Side-chain changes in a nanobody designed against Wolbachia thiamine diphosphokinase

Target, thiamine diphosphokinase from an unclassified Wolbachia (possibly one domain): MPSIVTGITGGAIDHILQNINIFLSTGSIFYTPSPPMVGYTLQKGITHFFSLPKNTKISLLGIPRAQISTKGLKWELHLSNLAFPGKNSCFNRSLGNKVSVEVHSGICLAMIYLETVDDAARHHVRQVKK

Starting nanobody: QVQLQESGGGLVQAGGSLRLSCAASGNISNIVQMGWYRQAPGKERELVASITISGYTNYADSVKGRFTISRDNAKNTVYLQMNSLKPEDTAVYYCAAMEVTVNPSRGEFSLEIKYWGQGTQVTVSS

In silico complex, binder last:
Amino acid sequence: MPSIVTGITGGAIDHILQNINIFLSTGSIFYTPSPPMVGYTLQKGITHFFSLPKNTKISLLGIPRAQISTKGLKWELHLSNLAFPGKNSCFNRSLGNKVSVEVHSGICLAMIYLETVDDAARHHVRQVKK
Amino acid sequence: QVQLQESGGGLVQAGGSLRLSCAASGNISNIVQMGWYRQAPGKERELVASITISGYTNYADSVKGRFTISRDNAKNTVYLQMNSLKPEDTAVYYCAAMEVTVNPSRGEFSLEIKYWGQGTQVTVSS
Repeated sequence: MPSIVTGITGGAIDHILQNINIFLSTGSIFYTPSPPMVGYTLQKGITHFFSLPKNTKISLLGIPRAQISTKGLKWELHLSNLAFPGKNSCFNRSLGNKVSVEVHSGICLAMIYLETVDDAARHHVRQVKK
Repeated sequence: QVQLQESGGGLVQAGGSLRLSCAASGNISNIVQMGWYRQAPGKERELVASITISGYTNYADSVKGRFTISRDNAKNTVYLQMNSLKPEDTAVYYCAAMEVTVNPSRGEFSLEIKYWGQGTQVTVSS
């Protein structure tokens, strides 16, 4: 289980971009405080599975590029080309089933937002009551 | 494995104060958020307050201005200061911890409240 790296935010945007670049190259899990979010790098060659509460906000970015396919998201991607600069999948939502992301080529950054997870955890607690 | 130990509950008169504590022990390196949930008789368990490892807080509307969540990172302990207590705050209060779990070789990522305390009763009399 890789360690979660903190403290990547603050200061100028160029420093933030360079920190993200470093994390993408090392495969580290990183955390940002505002909004609270966990970053996770998706490599090609496997299908990635996410166990997330329903309605978790997740963004998927190709950096510099990725081609991906998804299942379990509100706005699905099918052999979609993501790029920075270019088009990406921002503020997508999990549907409550296992999310899969297949990376066909390149590197994809997943950004999973905790403030959305607070809302999803609240909904999960209510379902358990029944 | 993570264990959560709550303390500080009890009986208090309306308008009074209580301070709940939740100490986290075990392998806490992947806990990204802790919080307090409460469940009153006949009601669903609801979020009261949460705090991230960096101190970002969130509160239920019903407790804003009266409750304060804080964290002592050195002790891995979260506190809920409850002021101006009302009879409707009567509930069992549960500490919860949210964990990130990653298995890179299988491409598996999990973000969930994985650990719950046993609960501590708070009773506010009129």

Numbering is sequential along each chain, and residues belong to the nanobody unless marked as the target's. Initially, the third binding loop (CDR3) paired its backbone with target Phe49 and Ser51 and placed Phe109 among target Val38, Tyr40, Phe50, Leu52 and Ile112. CDR1 touched target Met1, Ile4 and Leu114, while CDR2 met target Tyr31 and Pro36.

All structures and binding effects described here were computed, not measured. Each candidate was made from the best design so far and compared with it, and its changes were carried forward only if predicted binding improved.

1. Pro104Leu + Gly107Glu + Leu111Thr gave, in short, much worse predicted binding. Pro104 had rested on target Pro2, Gly107 and Leu111 had paired with the target strand, and Leu111 had touched target Leu114. The candidate could not be placed reliably, leaving the responsible change unknown.

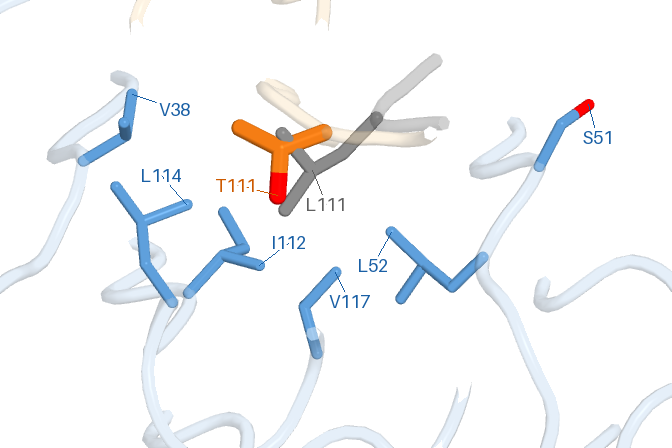
Leu111Thr overlaid on the earlier pose near target Ser51 and Leu114, with the old side chain gray, the new one orange and target residues blue. Here and below, any dashes link polar atoms that lie close in one sampled model; only those that persist from model to model count as bonds in the text.

2. Thr52Trp + Gly107Glu + Ser110Asp greatly weakened the predicted interaction. Thr52 had hydrogen-bonded to target Tyr31, whereas Ser110 had only grazed target Ser51. No dependable pose emerged. Gly107Glu was shared with the previous candidate, making it a suspect, but it was never tested alone.

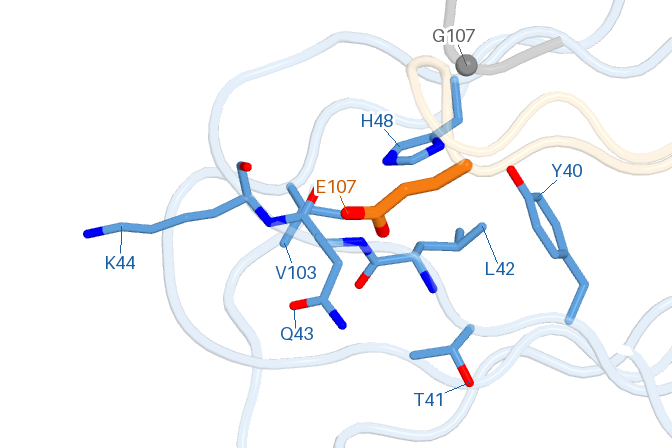
Gly107Glu overlaid on the earlier pose, with target Tyr40, Lys44 and His48.

3. With Met98Leu + Gly107Asn + Ser110Val, predicted binding came out stronger, and all three changes were carried forward. Leu98 preserved the contact with target Val117. Asn107 kept the backbone bond to target Phe49 and added packing against target Ile46. Val110, whose branched side chain suits strands, settled against target Ser51. Between them, Glu108 gained packing on target Phe49, a hydrogen bond to target Ser51 and a salt bridge with target Lys98. A better-seated strand plausibly outweighed Val102 losing target Met1.

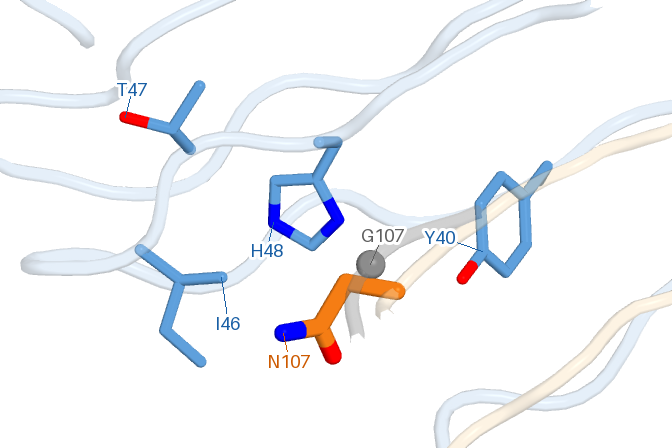
Gly107Asn with target Tyr40, Ile46 and His48.

4. For Gln33Glu + Leu98Met + Asn107Tyr, modelled binding was sharply diminished. Gln33 had hydrogen-bonded to target Asp118, so glutamate may have introduced charge repulsion. Tyrosine also replaced the smaller asparagine beside target Ile46. Without a reliable pose, neither effect could be assessed.

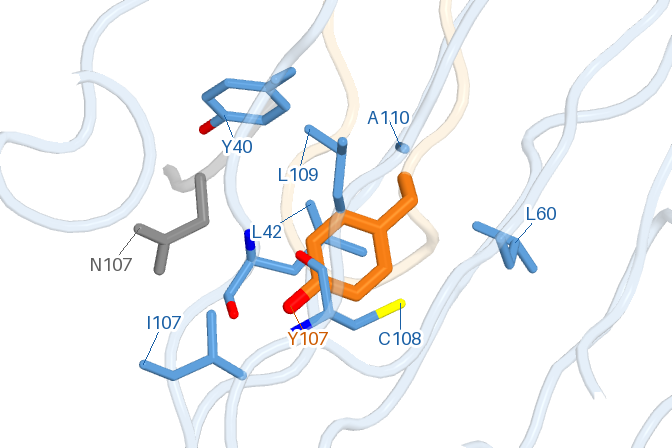
Asn107Tyr overlaid on the earlier pose, with target Tyr40 and Leu42.

5. Gln33Leu + Pro104Phe + Leu111Phe rendered the nanobody a far weaker predicted binder. Leu111 had fitted among target Leu52, Pro53, Leu114 and Val117, where a ring may have been too bulky. Leucine could not reproduce Gln33's hydrogen bond, and Pro104 had lacked a stable contact. The new pose was too uncertain to interpret.

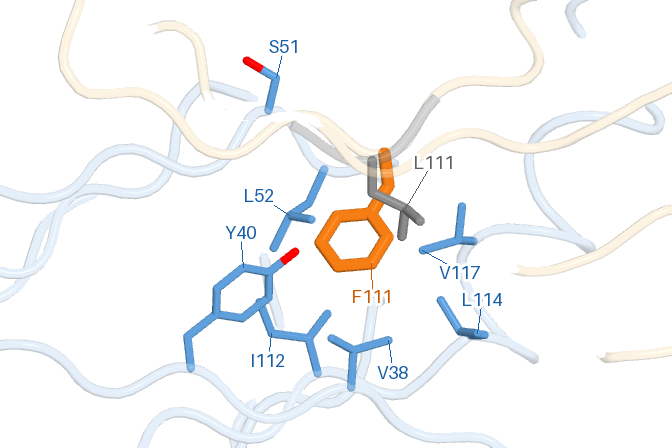
Leu111Phe with target Leu52, Leu114 and Val117.

6. Val32Tyr + Thr101His + Glu108Phe: computed binding deteriorated greatly. Val32 and Thr101 had lain against target Leu114 and Met1, respectively, and both became larger. No trustworthy pose resulted, although phenylalanine could not have kept Glu108's polar bonds to target Ser51 and Lys98.

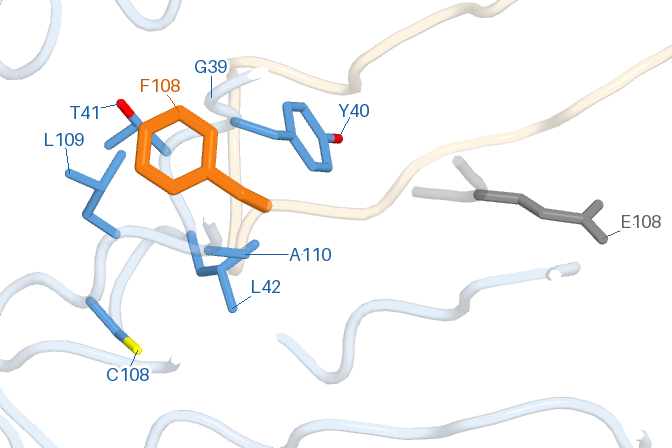
Glu108Phe overlaid on the earlier pose, with target Tyr40, Thr41 and Leu42.

7. Val32Met + Val110Asn + Leu111Asn meant much worse expected binding. Met32 added contacts with target Ile4 and Tyr31, and Asn110 hydrogen-bonded to target Ser51 while Glu108 lost that bond. Asn111 kept its backbone pairing but none of leucine's packing on target Leu52, Pro53, Leu114 and Val117. A polar amide probably suited this nonpolar patch poorly.

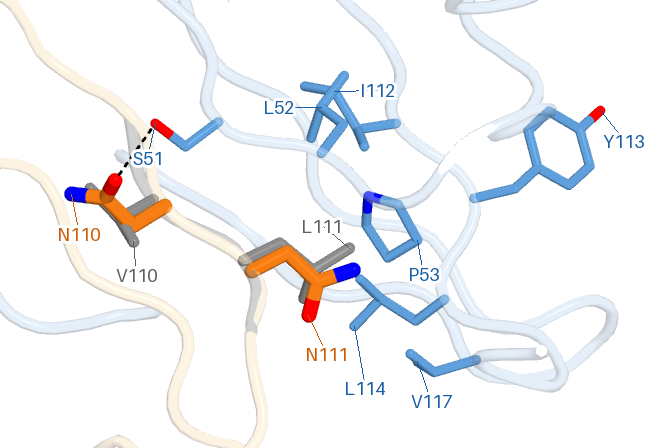
Val110Asn + Leu111Asn with target Ser51, Leu52 and Leu114.

8. Gln33Met + Arg106Thr + Ile113Tyr strengthened the predicted interaction, and this became the best design so far. Met33 exchanged a hydrogen bond to target Asp118 for packing on target Leu114. Where Ile113 had no longer made a stable contact, Tyr113 lay against target Val117 and hydrogen-bonded to target Asp118, which also gained a bond from framework Tyr37. Position 106 still only brushed target Phe49. Hydroxyl groups around the carboxylate, with nonpolar packing alongside, plausibly explained the gain.

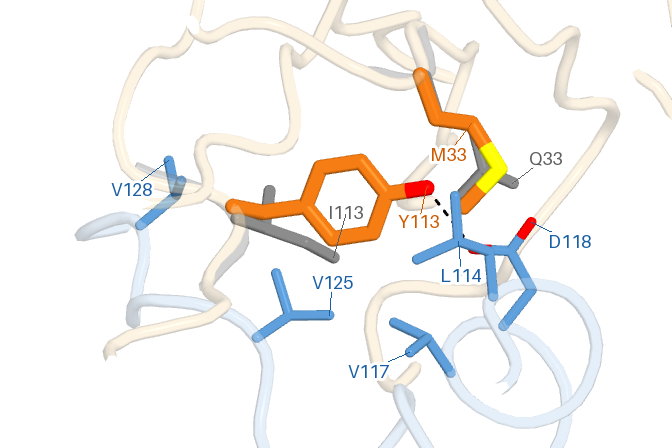
Gln33Met + Ile113Tyr with target Leu114, Val117 and Asp118.

9. With Asn30Leu + Thr52Ala + Phe109Tyr, predicted binding came out far weaker. Leu30 largely withdrew from target Met1 and Ile4, and Ala52 lost the hydrogen bond to target Tyr31. Tyr109 kept the strand pairing and hydrogen-bonded to target His48 but left target Leu52 and Ile112, suggesting that its hydroxyl repositioned the ring. Tyr37 also lost its bond to target Asp118.

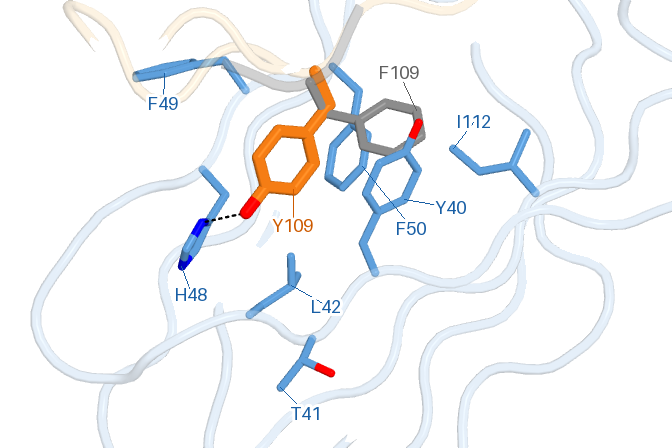
Phe109Tyr with target Tyr40, His48 and Phe50.

10. For Thr52Ser + Val100Leu + Thr106Ser, modelled binding was diminished. Despite retaining a hydroxyl, Ser52 lost the bond to target Tyr31, so threonine's methyl may have helped orient it. Leu100 touched target Val38 instead of target Ile4 and Ile29, while position 106 remained peripheral. The pose shifted, and Tyr37 lost its bond to target Asp118.

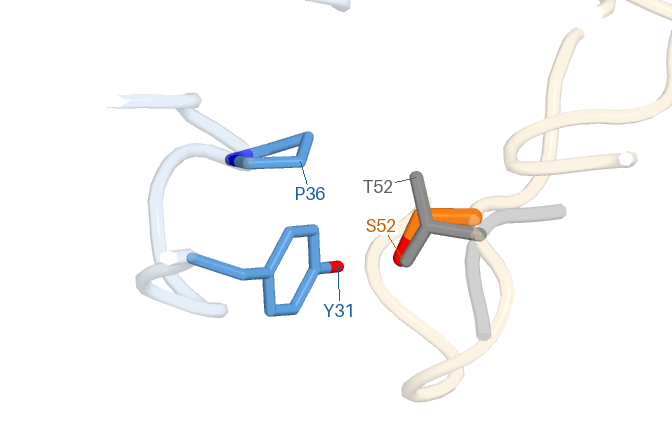
Thr52Ser with target Tyr31 and Pro36.

11. Tyr56Leu + Val100Ile + Asn107Lys left the nanobody much less able to bind in the prediction. Leu56 still touched target Pro36 but could not hydrogen-bond to target Glu115. Ile100 traded target Ile29 for target Val38, and Lys107 lost both the packing on target Ile46 and the backbone bond to target Phe49. Tyr37 and Ser50 also released target Asp118, suggesting widespread loosening.

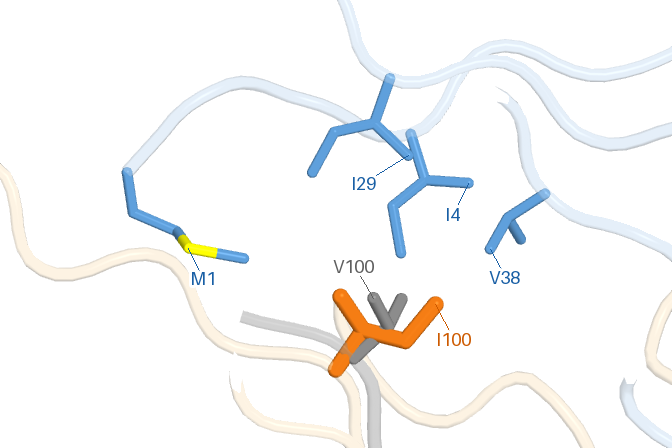
Val100Ile with target Ile4, Ile29 and Val38.

12. Thr106Arg + Val110Ser + Tyr113Glu: computed binding fell steeply. Arg106 and Ser110, both reversions, only skimmed the target strand. Glu113 lost tyrosine's packing on target Val117 and its bond to target Asp118, and the bonds from Tyr37 and Ser50 went too. An acid near that aspartate was probably unfavorable.

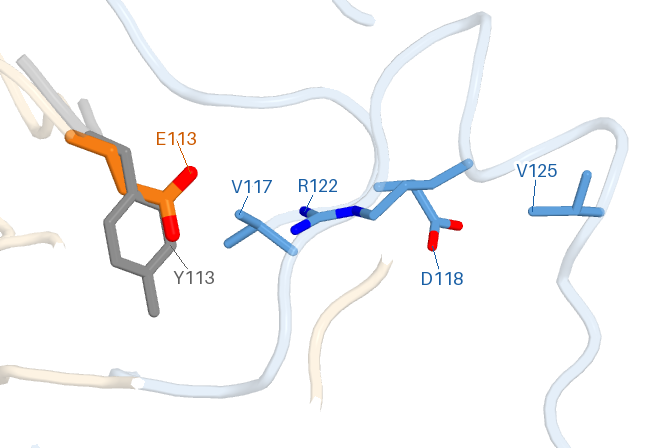
Tyr113Glu with target Val117, Asp118 and Arg122.

13. For Ile53Thr + Val102Ile + Asn107Tyr, the forecast was much worse binding. Ile102 retained valine's partners, target Pro2, Ile29 and Tyr40. Thr53, however, scarcely reached target Tyr31, and Tyr107 lost the backbone bond to target Phe49 and close packing on target Ile46. These losses, with that of Tyr37's bond to target Asp118, seemed the likelier causes.

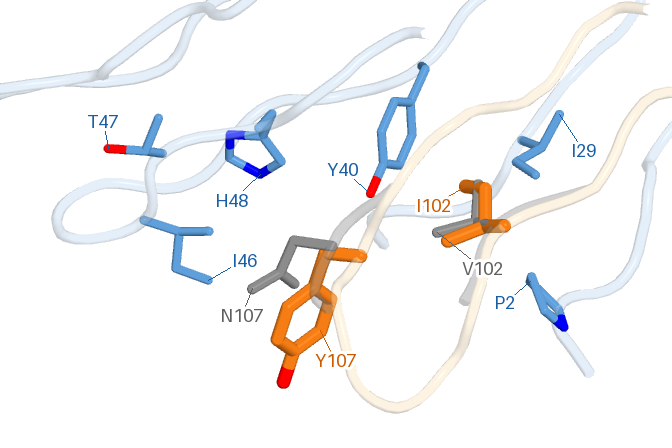
Val102Ile + Asn107Tyr with target Ile29, Tyr40 and Ile46.

14. Ile53Met + Glu108Pro + Val110Leu severely weakened the predicted interaction. Ile53 and Val110 had rested on target Tyr31 and Ser51, respectively. Proline removed the charge that had paired with target Lys98 and may have distorted the strand, but no reliable pose was available to show this.

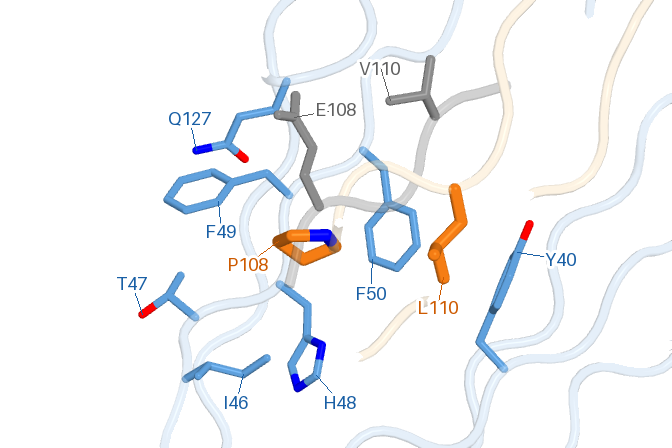
Glu108Pro + Val110Leu with target His48, Phe49 and Phe50.

15. With Asn30Pro + Phe109Pro + Leu111Ile, modelled binding came out far weaker. Pro109, lacking both an aromatic ring and a backbone NH, lost target Leu52 and Ile112 and the bonds to target Phe49 and Ser51. Ile111 still packed but lost its backbone bond, and Pro30 made no lasting contact. The pose shifted, probably because the strand pairing had broken.

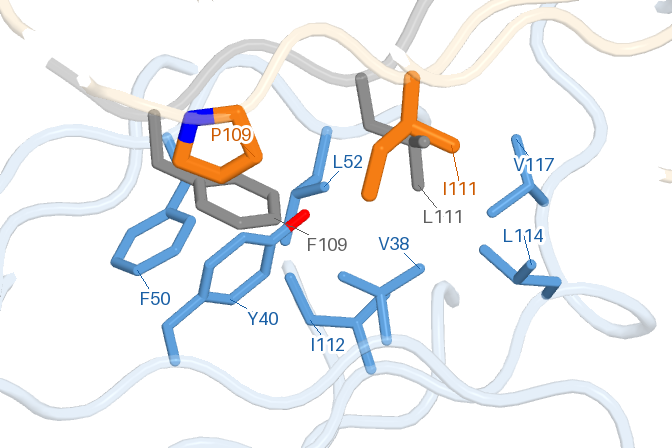
Phe109Pro + Leu111Ile with target Tyr40, Phe50 and Ile112.

16. For Ser50Leu + Ile53Pro + Pro104Gly, predicted binding was reduced. Ser50 had hydrogen-bonded to target Asp118, Ile53 had leaned on target Tyr31, and Pro104 had grazed target Met1. None of the replacements held a contact in the shifted pose. Tyr37 and Leu47 also left target Asp118, and new contacts with target Glu115 apparently did not compensate.

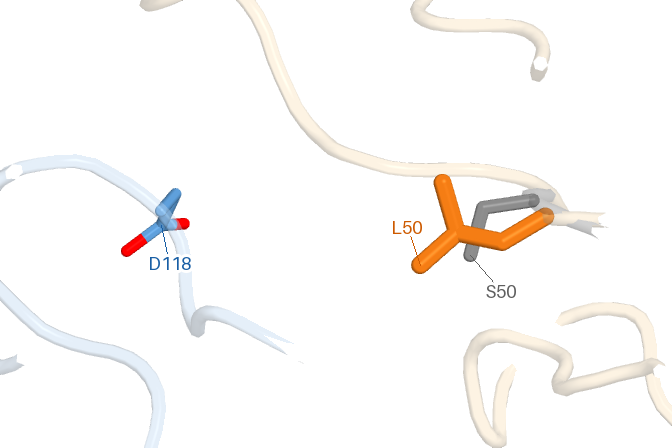
Ser50Leu with target Asp118.

17. Leu98Tyr + Pro104Ile + Tyr113Ile made the nanobody a much poorer predicted binder. Tyr98 only brushed target Val117, where leucine had packed, and Ile104 found no stable partner. Ile113 lost both target Val117 and Asp118, and Tyr37's bond disappeared again. This supported a role for Tyr113 without isolating it.

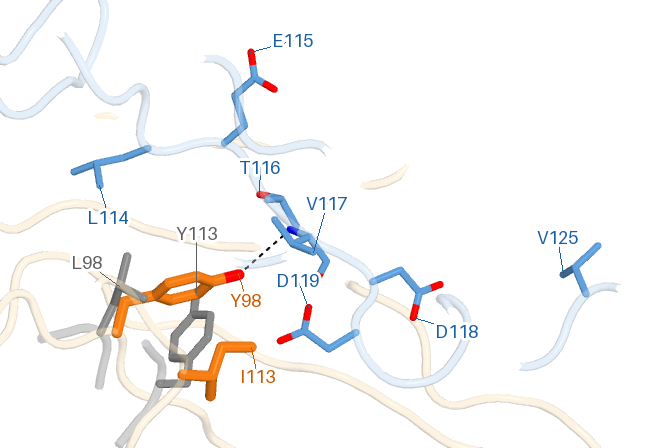
Leu98Tyr + Tyr113Ile with target Val117 and Asp118.

18. Ser50Asp + Tyr56Ala + Asn58Leu: computed binding deteriorated sharply. Ser50 and Tyr56 had hydrogen-bonded to target Asp118 and Glu115, with Asn58 at the edge of this acidic patch. Removing both hydroxyls while adding a negative charge was a plausible cause, although the pose remained unresolved.

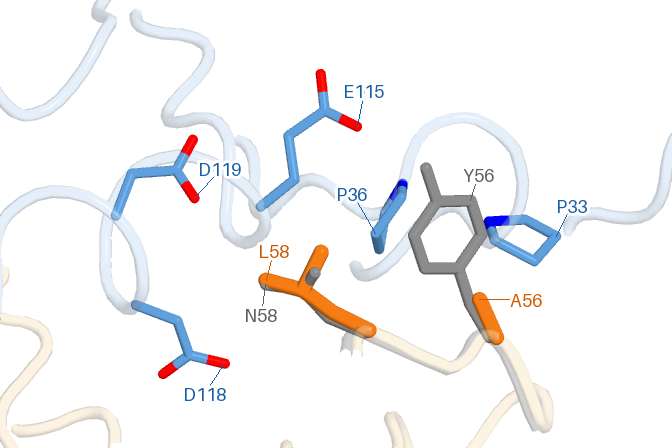
Tyr56Ala + Asn58Leu overlaid on the earlier pose, with target Pro36, Glu115 and Asp118.

The best design overall was candidate 8, carrying Gln33Met + Met98Leu + Arg106Thr + Gly107Asn + Ser110Val + Ile113Tyr. Its interface was modelled with confidence, and its predicted binding was far better than that of the starting nanobody.

Final sequence: QVQLQESGGGLVQAGGSLRLSCAASGNISNIVMMGWYRQAPGKERELVASITISGYTNYADSVKGRFTISRDNAKNTVYLQMNSLKPEDTAVYYCAALEVTVNPSTNEFVLEYKYWGQGTQVTVSS

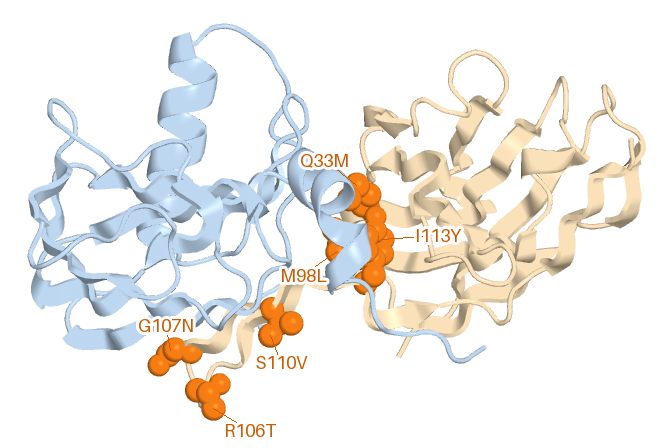
The final complex, with the target pale blue, the nanobody pale orange and side chains differing from the start as orange spheres.

Because changes always came in groups, preferences at single positions remained inferences. The predictions favored a CDR3 strand paired with target Phe49 and Ser51. Along it, they favored a compact asparagine at 107, glutamate at 108 for target Lys98, a nonpolar ring at 109, valine at 110, and leucine at 111 against target Leu52 and Leu114.

At the target helix, they favored nonpolar Val32, Met33 and Leu98 against target Leu114 and Val117, and hydroxyl donors for its acids: Tyr37, Ser50 and Tyr113 for target Asp118, and Tyr56 for target Glu115. Elsewhere, the favored design met target Tyr31 with the hydroxyls of Thr52 and Ser54 and with nonpolar Ile53, and covered target Ile29 with the small Val100 and Val102. Positions 104 and 106 made little direct contact.

The predictions disfavored candidates with acids near target Asp118, proline within the paired strand, charged or aromatic residues at 107, or polar or aromatic residues at 111. New contacts seldom made up for lost strand pairing or lost hydrogen bonds to target Asp118.